The binder covered a mostly helical patch on the carrier domain of novobiocin biosynthesis protein H from Streptomyces niveus. On one side, an aspartate sat in a loop beside a leucine and a valine. On the other, a short glycine-containing loop joined two helical stretches that mixed greasy and polar side chains.

Target sequence: GPRTPAEKVLCDIFRDLFDLVEIDVRSNFFEMGGNSILAVDLIQRAQEAGLTLMPRTVIDHPTIEQLAAIATLEE

Starting antibody Fv: VH: QVQLVQSGAEVKKPGASVKVSCKAFGYIFTISQIHWVRQAPGQGLEWVGWILPEFGITRYAQKFQGRVTMTRDTSISTAYMELSRLRSDDTAVYYCARGPPYYPQVLDSWGQGTMVTVSS VL: DIQMTQSPSSVSASVGDRVTIACQASQYIKKYLNWYQQRPGKAPQLLIYKASTLQSGVPSRFSGSGSGTDFTLTINSLQPEDFATYYCQQNNGFSSTFGGGTKLEIK

The two are predicted to dock like this:
């Protein structure tokens, strides 16, 4: 399960985006069926929750665990 | 006016391979999944897998893992499904269907189907 | 894989009847269930997605309900063009599974 605030936020966003019941921090955004439209949505929702992610970061580091390690908490 | 137009019927012998095409019109091909679903004569629908054309990422049903390959050519908005080591119980109509970006597993447009017959 | 059990396998009804078709998932799937209609000799067509949302152009006599594991499709005031086989489909983001289908026949 999520171990950090950033991982928890991203898990919640992934569950909402993919309409999932369960999620693993190793889940890969694109292997779950993500696309460029959903990636923009992910970044926007993350920013609303205080996490800054760049589009390149999602492509290069597509798991929750990877994104949480790179994301910048703004508050 | 989303439209998916599939290649024509195929007759194959056991052990051969078949490659079915699905040409997309009326939407942005790269950002929507293309699913493949088959239906044996008199039987129900069976999901085979999907491809996301933008990145070429695929997911296959367990039953078909190792025998199916899904590809695409984004320059002509066309998806392909290849099924190898054919056997008689692969005889079916093979459909392609679109999963739109926000609801990728909701199959909102379907091709006309391609009959694949496997007989000795 | 999530198993989808659809019942009945066939049903006979008269024009004007109310028909209910059931679909049961082997695991909790929230509301991530779609319904399709397949008329003889035709490709399937989307009727309902997310358990209860009607696809554009689908008559209001069709409705869907349920969540979790138990879902229903209801056709109020059956019409002759509703002769078809109906399939449910779960979609959990990873893979997809169809129910076995329900063939609707006119008496």
């Amino acid at each position: 399960g999520p171990r950090t605030p950033a991982e928890k936020v991203l898990c919640d966003i992934f569950r909402d985006l993919f309409d999932l019941v369960e999620i693993d921090v190793r889940s890969n955004f694109f292997e779950m069926g993500g696309n460029s439209i959903l990636a923009v949505d992910l970044i926007q929702r993350a920013q609303e929750a205080g996490l800054t992610l760049m589009p390149r970061t999602v492509i290069d580091h597509p798991t929750i665990e990877q994104l949480a390690a790179i994301a910048t908490l703004e508050e | 006016q989303v439209q998916l137009v599939q290649s024509g019927a195929e007759v194959k012998k056991p052990g051969a391979s078949v490659k079915v095409s699905c040409k997309a019109f009326g939407y942005i091909f790269t950002i929507s999944q293309i699913h493949w679903v088959r239906q044996a004569p008199g039987q129900g629908l069976e999901w085979v897998g999907w491809i996301l054309p933008e990145f070429g990422i695929t997911r296959y049903a367990q039953k078909f893992q190792g025998r199916v390959t899904m590809t695409r050519d984004t320059s002509i908005s066309t998806a392909y499904m290849e099924l190898s080591r054919l056997r008689s119980d692969d005889t079916a109509v093979y459909y392609c269907a679109r999963g739109p970006p926000y609801y990728p597993q909701v199959l909102d447009s379907w091709g006309q189907g391609t009959m694949v017959t496997v007989s000795s | 894989d999530i198993q989808m059990t659809q019942s009945p396998s066939s049903v006979s009804a008269s024009v004007g009847d109310r028909v209910t078709i059931a679909c049961q998932a082997s695991q909790y799937i929230k509301k991530y269930l779609n319904w399709y209609q397949q008329r003889p000799g035709k490709a399937p067509q989307l009727l309902i997605y997310k358990a209860s949302t009607l696809q554009s152009g689908v008559p209001s006599r069709f409705s869907g309900s349920g969540s979790g594991t138990d879902f229903t499709l209801t056709i109020n005031s059956l019409q002759p063009e509703d002769f078809a086989t109906y399939y449910c489909q779960q979609n959990n983001g990873f893979s997809s599974t169809f129910g076995g289908g329900t063939k609707l026949e006119i008496k």

Every structure and outcome here was computed by a prediction model, with nothing measured in an assay. Binder residues carry H: or L: for the heavy or light chain, numbered sequentially along each, and target residues have no prefix.

At the start, the heavy chain's binding loops (CDRs) lay along the stretch from Phe30 to Ile37 and Leu38, while the light chain met Asp19, Val21 and Met32.

## Step 1: H:E54L

H:E54L was predicted to be a strongly affinity-reducing swap. In CDR-H2, H:Glu54 had made a hydrogen bond to Ser36, which a leucine side chain cannot do. The variant could not be placed reliably on the target, so the missing bond was a likely cause, though only an inferred one.

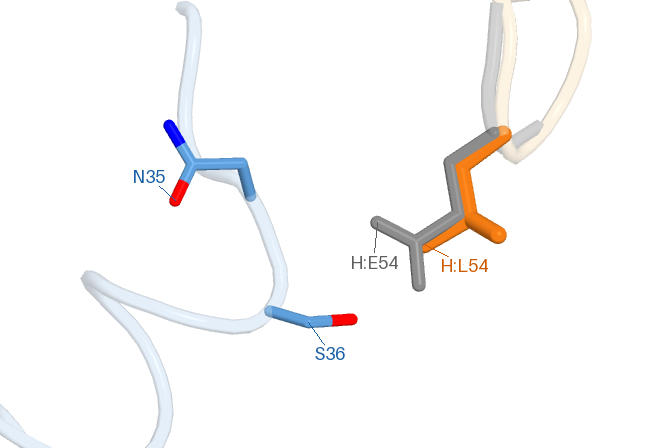
H:E54L laid onto the earlier design's pose, with the old side chain in gray, the new one in orange and target residues Asn35 and Ser36 in blue. The close-ups each come from a single predicted structure, whose polar contacts are dashed; only those that persist from model to model count as bonds in the text.

## Step 2: H:L52F

By the model's reckoning, H:L52F made a far weaker binder than the starting design. H:Leu52, also in CDR-H2, had rested against Asn35. With phenylalanine there, no dependable pose emerged, perhaps because the ring needed more room than the target's loop allowed.

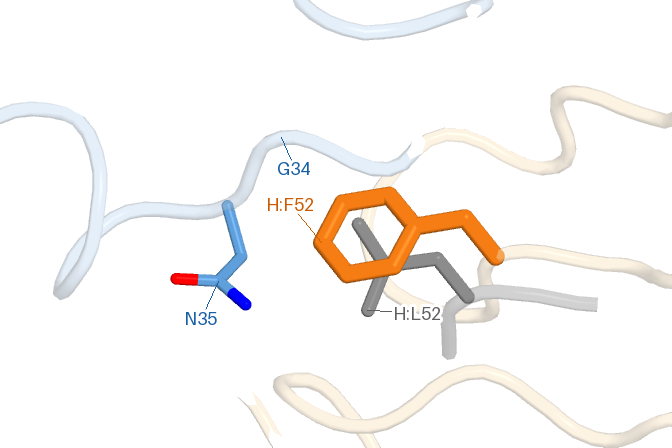
H:L52F beside the target's Gly34 and Asn35.

## Step 3: L:F94Y

With L:F94Y, the binder was expected to hold the target about as strongly as before. L:Phe94 in CDR-L3 had packed against Met32, whereas tyrosine only grazed Glu31 and Met32. The lighter contact carried no clear cost or benefit, and phenylalanine stayed.

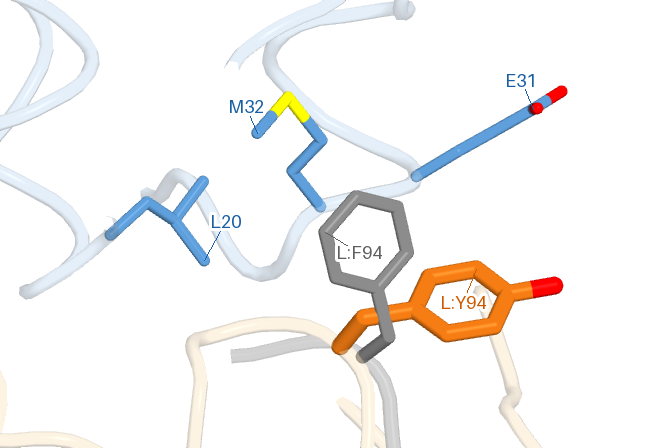
L:F94Y with target residues Leu20, Glu31 and Met32.

## Step 4: H:Q33G + L:G93P

Together, H:Q33G + L:G93P did essentially nothing to predicted binding. In CDR-H1, removing the H:Gln33 side chain ended a faint contact with Gly33. In CDR-L3, proline settled against Leu20 and Met32, which glycine had only brushed.

Elsewhere, H:Pro104 gained contacts with Phe18 and Gly33, and H:Gln105 formed a hydrogen bond to the Met32 backbone. One swap may have offset the other, but the pair alone could not show that. Neither was kept from this step.

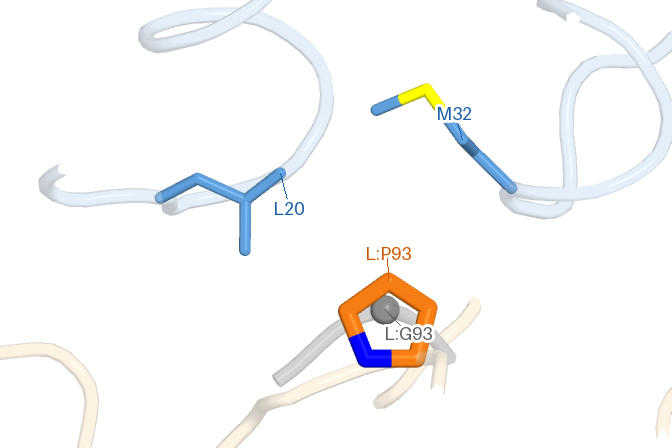
L:G93P next to the target's Leu20 and Met32.

## Step 5: H:L52Y

In the modelled complex, H:L52Y was an affinity-reducing change. Leucine's fit against Asn35 gave way to an uncertain pose. The penalty was smaller than with phenylalanine, but both results suggested that an aromatic ring suited this spot poorly.

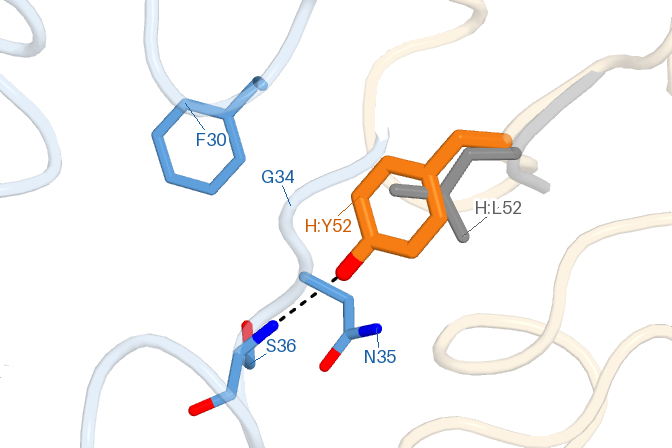
H:L52Y among target residues Phe30, Gly34, Asn35 and Ser36.

## Step 6: H:I31L

The model rated H:I31L about as good a binder as the starting design, which remained the best so far. Isoleucine and leucine at this CDR-H1 position both leaned on Ile37, as might be expected of two greasy side chains of equal size.

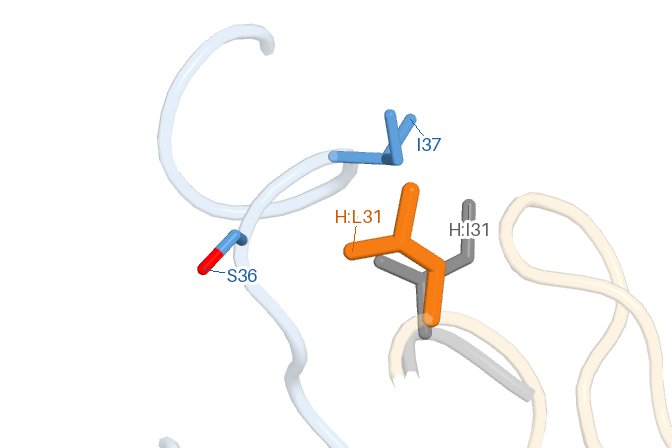
H:I31L near the target's Ser36 and Ile37.

## Step 7: L:Y32N

Edited by L:Y32N, the antibody was predicted to bind more strongly, and this became the best design so far. L:Tyr32 in CDR-L1 had simply lain against Asp19. Asparagine kept that contact and added a hydrogen bond to the Asp19 backbone.

L:Lys50 in CDR-L2 also gained a salt bridge with Asp19, and H:Pro104 met Gly33. A smaller polar side chain probably suited the charged loop better and left room for the lysine to approach.

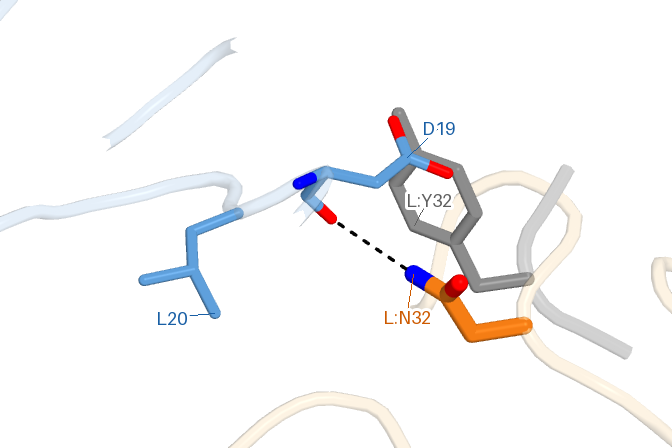
L:Y32N with target residues Asp19 and Leu20.

## Step 8: H:I57E

H:I57E sharply reduced predicted binding relative to the new best design. H:Ile57 in CDR-H2 had sat against Phe30 and Glu31, and the variant had no trustworthy pose. A negative charge between an aromatic ring and another glutamate was plausibly a poor match for both.

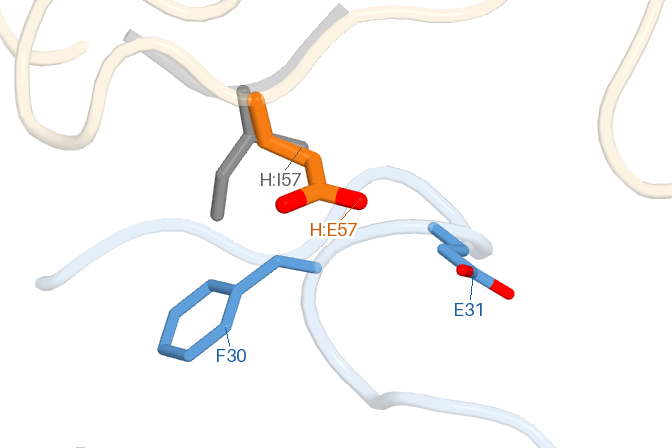
H:I57E beside the target's Phe30 and Glu31.

## Step 9: H:I31N

H:I31N came out as an affinity-neutral swap in the prediction and was set aside. Isoleucine's packing against Ile37 became a light touch on Asn35 and Ile37. Since both leucine and asparagine were tolerated, this position seemed undemanding.

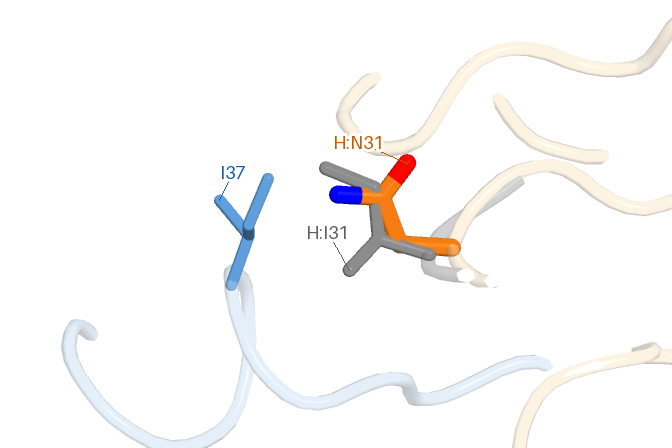
H:I31N next to the target's Ile37.

## Step 10: H:E54D

By the model's estimate, H:E54D was a weaker binder than the best design so far. Glutamate's hydrogen bond to Ser36 dwindled to a marginal contact, and H:Pro104 lost its packing against Gly33. Aspartate keeps the charge but is one carbon shorter, so reach appeared to matter as well as polarity.

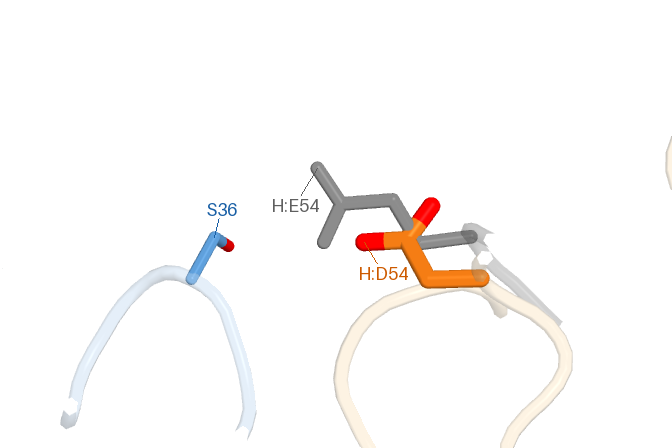
H:E54D and the target's Ser36.

## Step 11: H:L52H

With H:L52H, the design was expected to bind much less strongly. Where leucine had nestled against Asn35, histidine left the model unsure of the pose. Three rings of differing polarity had now fared worse than leucine, pointing to shape as the likely problem.

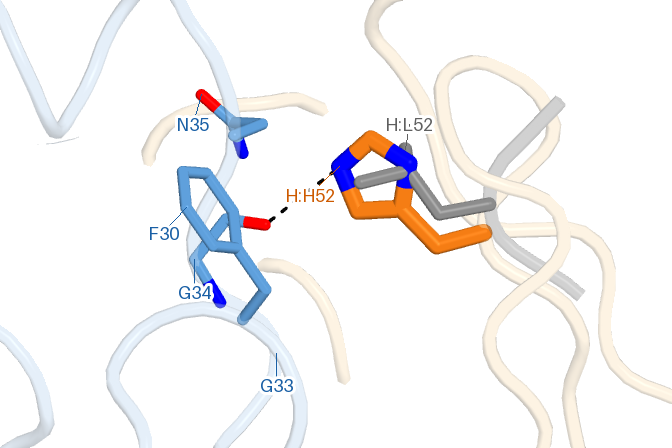
H:L52H among target residues Phe30, Gly33, Gly34 and Asn35.

## Step 12: H:P101T

The effect of H:P101T was to reduce computed binding. Threonine at this CDR-H3 position preserved both the backbone hydrogen bond to Asn35 and the packing against Ile37, so its own contacts did not explain the drop. Nearby, H:Pro104 lost its contact with Gly33, and proline's rigidity at H:101 may have helped shape the loop.

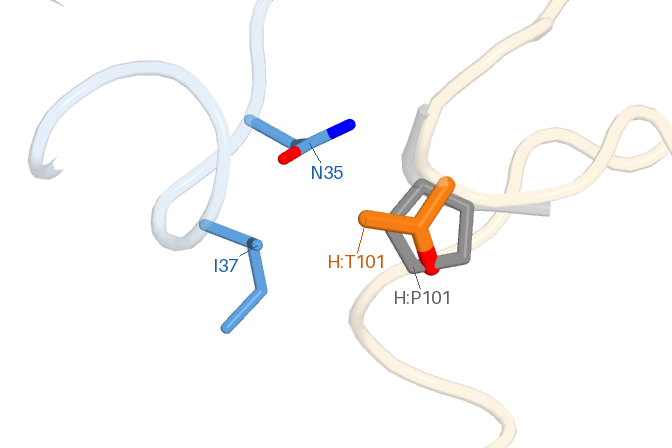
H:P101T with the target's Asn35 and Ile37.

## Step 13: L:K30H + L:F94K

L:K30H + L:F94K was modelled as an affinity-neutral change and was not carried forward. L:Lys30 in CDR-L1 had lain along Asp19, Leu20 and Val21, with a salt bridge to Asp19 and a hydrogen bond to the Leu20 backbone. Histidine retained only the packing against Asp19 and Val21.

L:Lys94 gave up phenylalanine's contact with Met32 and scarcely reached Glu31, while H:Arg59 gained packing against Glu31. The contacts did not readily explain why these losses cost so little.

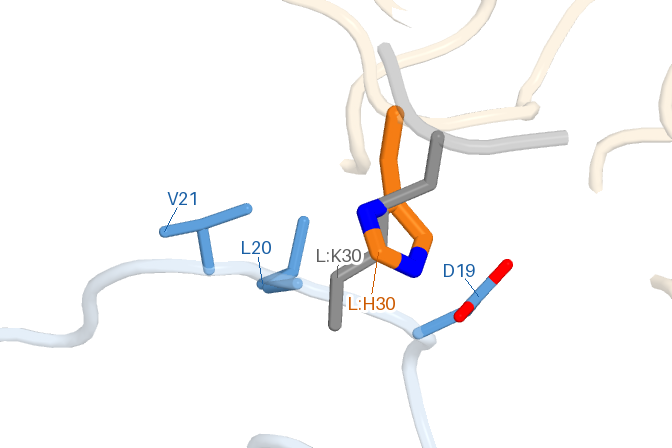
L:K30H alongside target residues Asp19, Leu20 and Val21.

## Step 14: L:G93P

The model judged L:G93P, on its own, a stronger binder than the best design so far, and the swap was kept. Glycine had skimmed Leu20 and Met32, whereas proline pressed against Met32. Its ring probably supplied useful nonpolar surface and may have steadied CDR-L3.

H:Pro104 lost its Gly33 contact here too, so that contact was a poor guide to outcome. The contrast with step 4 could have reflected either the absence of H:Q33G or the presence of L:Y32N.

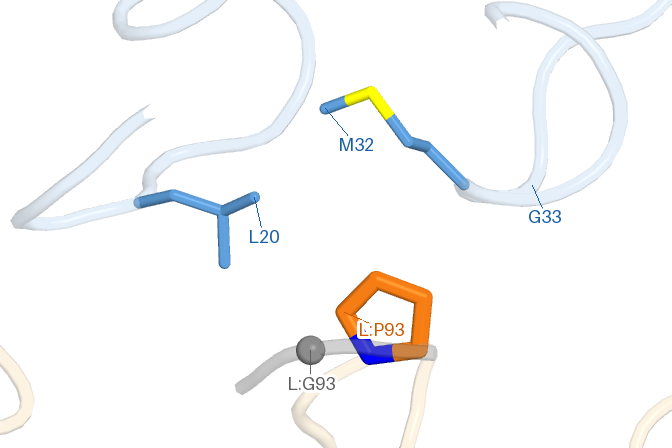
L:G93P near the target's Leu20, Met32 and Gly33.

## Step 15: H:I31L + H:I57T

Given H:I31L + H:I57T, the binder was predicted to grip the target more strongly, and both swaps were carried forward. H:Leu31 still rested on Ile37, while H:Thr57 traded isoleucine's packing against Phe30 and Glu31 for a glancing contact with Phe30.

The gains appeared elsewhere. H:Trp50 shifted from Glu31 to Met32, H:Glu54 added a hydrogen bond to the Ser36 backbone, and L:Pro93 reached Phe18, although L:Lys30 stopped packing against Asp19. The interface seemed to have resettled. H:I31L had been neutral in an earlier background and H:I57T was never tried alone, so the credit belonged to the pair.

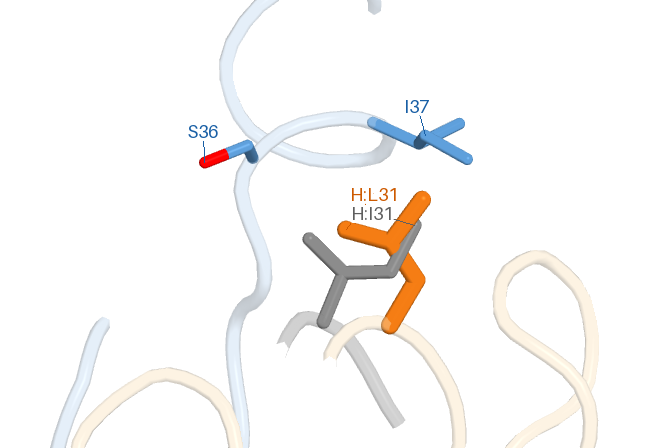
H:I31L with target residues Ser36 and Ile37.

## Step 16: L:I29T

L:I29T made essentially no difference to predicted binding and was left out. L:Ile29 in CDR-L1 had only just reached Val21, and threonine made no consistent contact with the target. There was apparently little to lose.

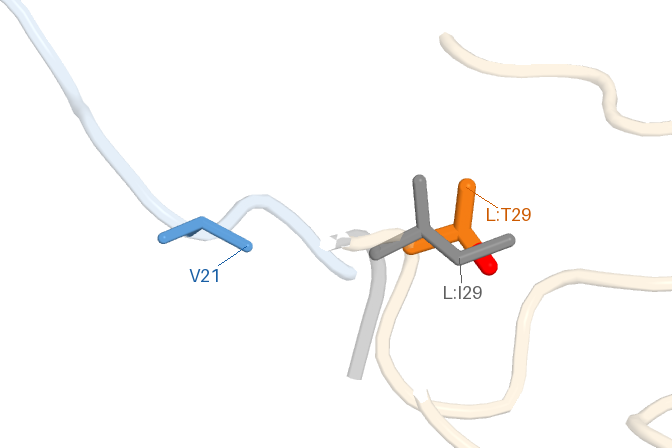
L:I29T near the target's Val21.

## Step 17: L:N92I

In the computed complex, L:N92I was an affinity-reducing swap. L:Asn92 in CDR-L3 had packed against Leu20, but isoleucine found no lasting contact. A greasier side chain might seem a natural partner for leucine, yet its branched shape may have fitted this loop poorly.

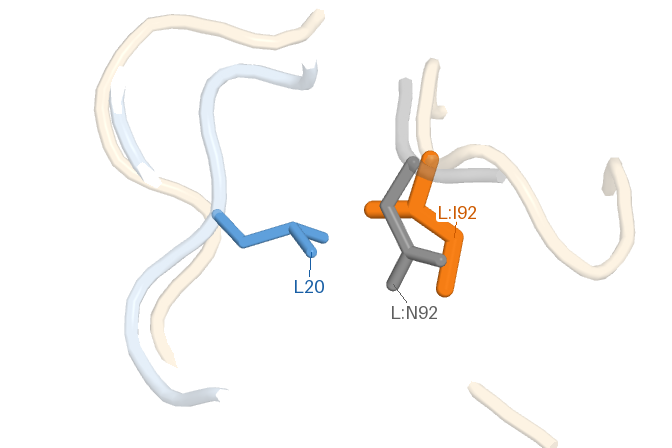
L:N92I beside the target's Leu20.

## The best design and what the target favored

The best design overall came from step 15 and carried H:I31L + H:I57T + L:Y32N + L:G93P. Its predicted binding ranked far above that of the start, with moderate confidence in the modelled interface.

Final sequence: VH: QVQLVQSGAEVKKPGASVKVSCKAFGYIFTLSQIHWVRQAPGQGLEWVGWILPEFGTTRYAQKFQGRVTMTRDTSISTAYMELSRLRSDDTAVYYCARGPPYYPQVLDSWGQGTMVTVSS VL: DIQMTQSPSSVSASVGDRVTIACQASQYIKKNLNWYQQRPGKAPQLLIYKASTLQSGVPSRFSGSGSGTDFTLTINSLQPEDFATYYCQQNNPFSSTFGGGTKLEIK

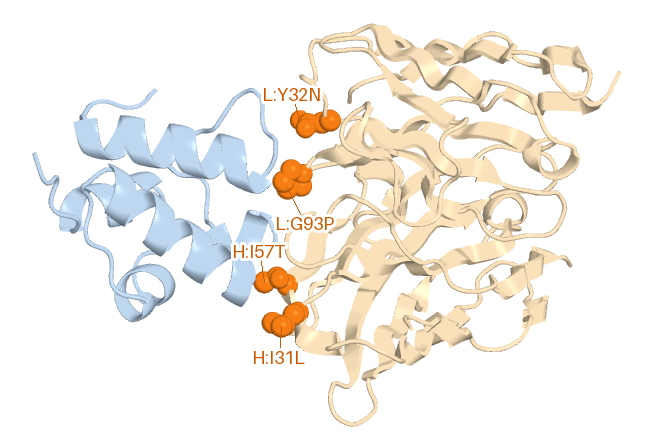
The whole final complex, with the target in pale blue, the binder in pale orange and the side chains that differ from the start as orange spheres.

Around Asn35, Ser36 and Ile37, the predictions favored leucine at H:52, a glutamate long enough to hydrogen bond to Ser36 at H:54, and proline at H:101. H:Trp50, H:Phe55 and H:Tyr102 supplied aromatic packing against Met32, Phe30 and Ile37, respectively, and H:Arg59 bonded to the Glu31 backbone, though none of these four was varied.

On the light chain's side, they favored a small polar asparagine at L:32 against Asp19, with L:Lys50 providing the opposite charge. They also preferred asparagine at L:92 beside Leu20, and proline at L:93 against the greasy cluster of Phe18, Leu20 and Met32. H:31, L:29 and L:94 tolerated the swaps tried.

The changes to avoid, by these predictions, were aromatic rings at H:52, a shorter or nonpolar side chain at H:54, threonine at H:101 and isoleucine at L:92. At H:57, a small neutral threonine was compatible with the best design, while a negatively charged glutamate was strongly disfavored.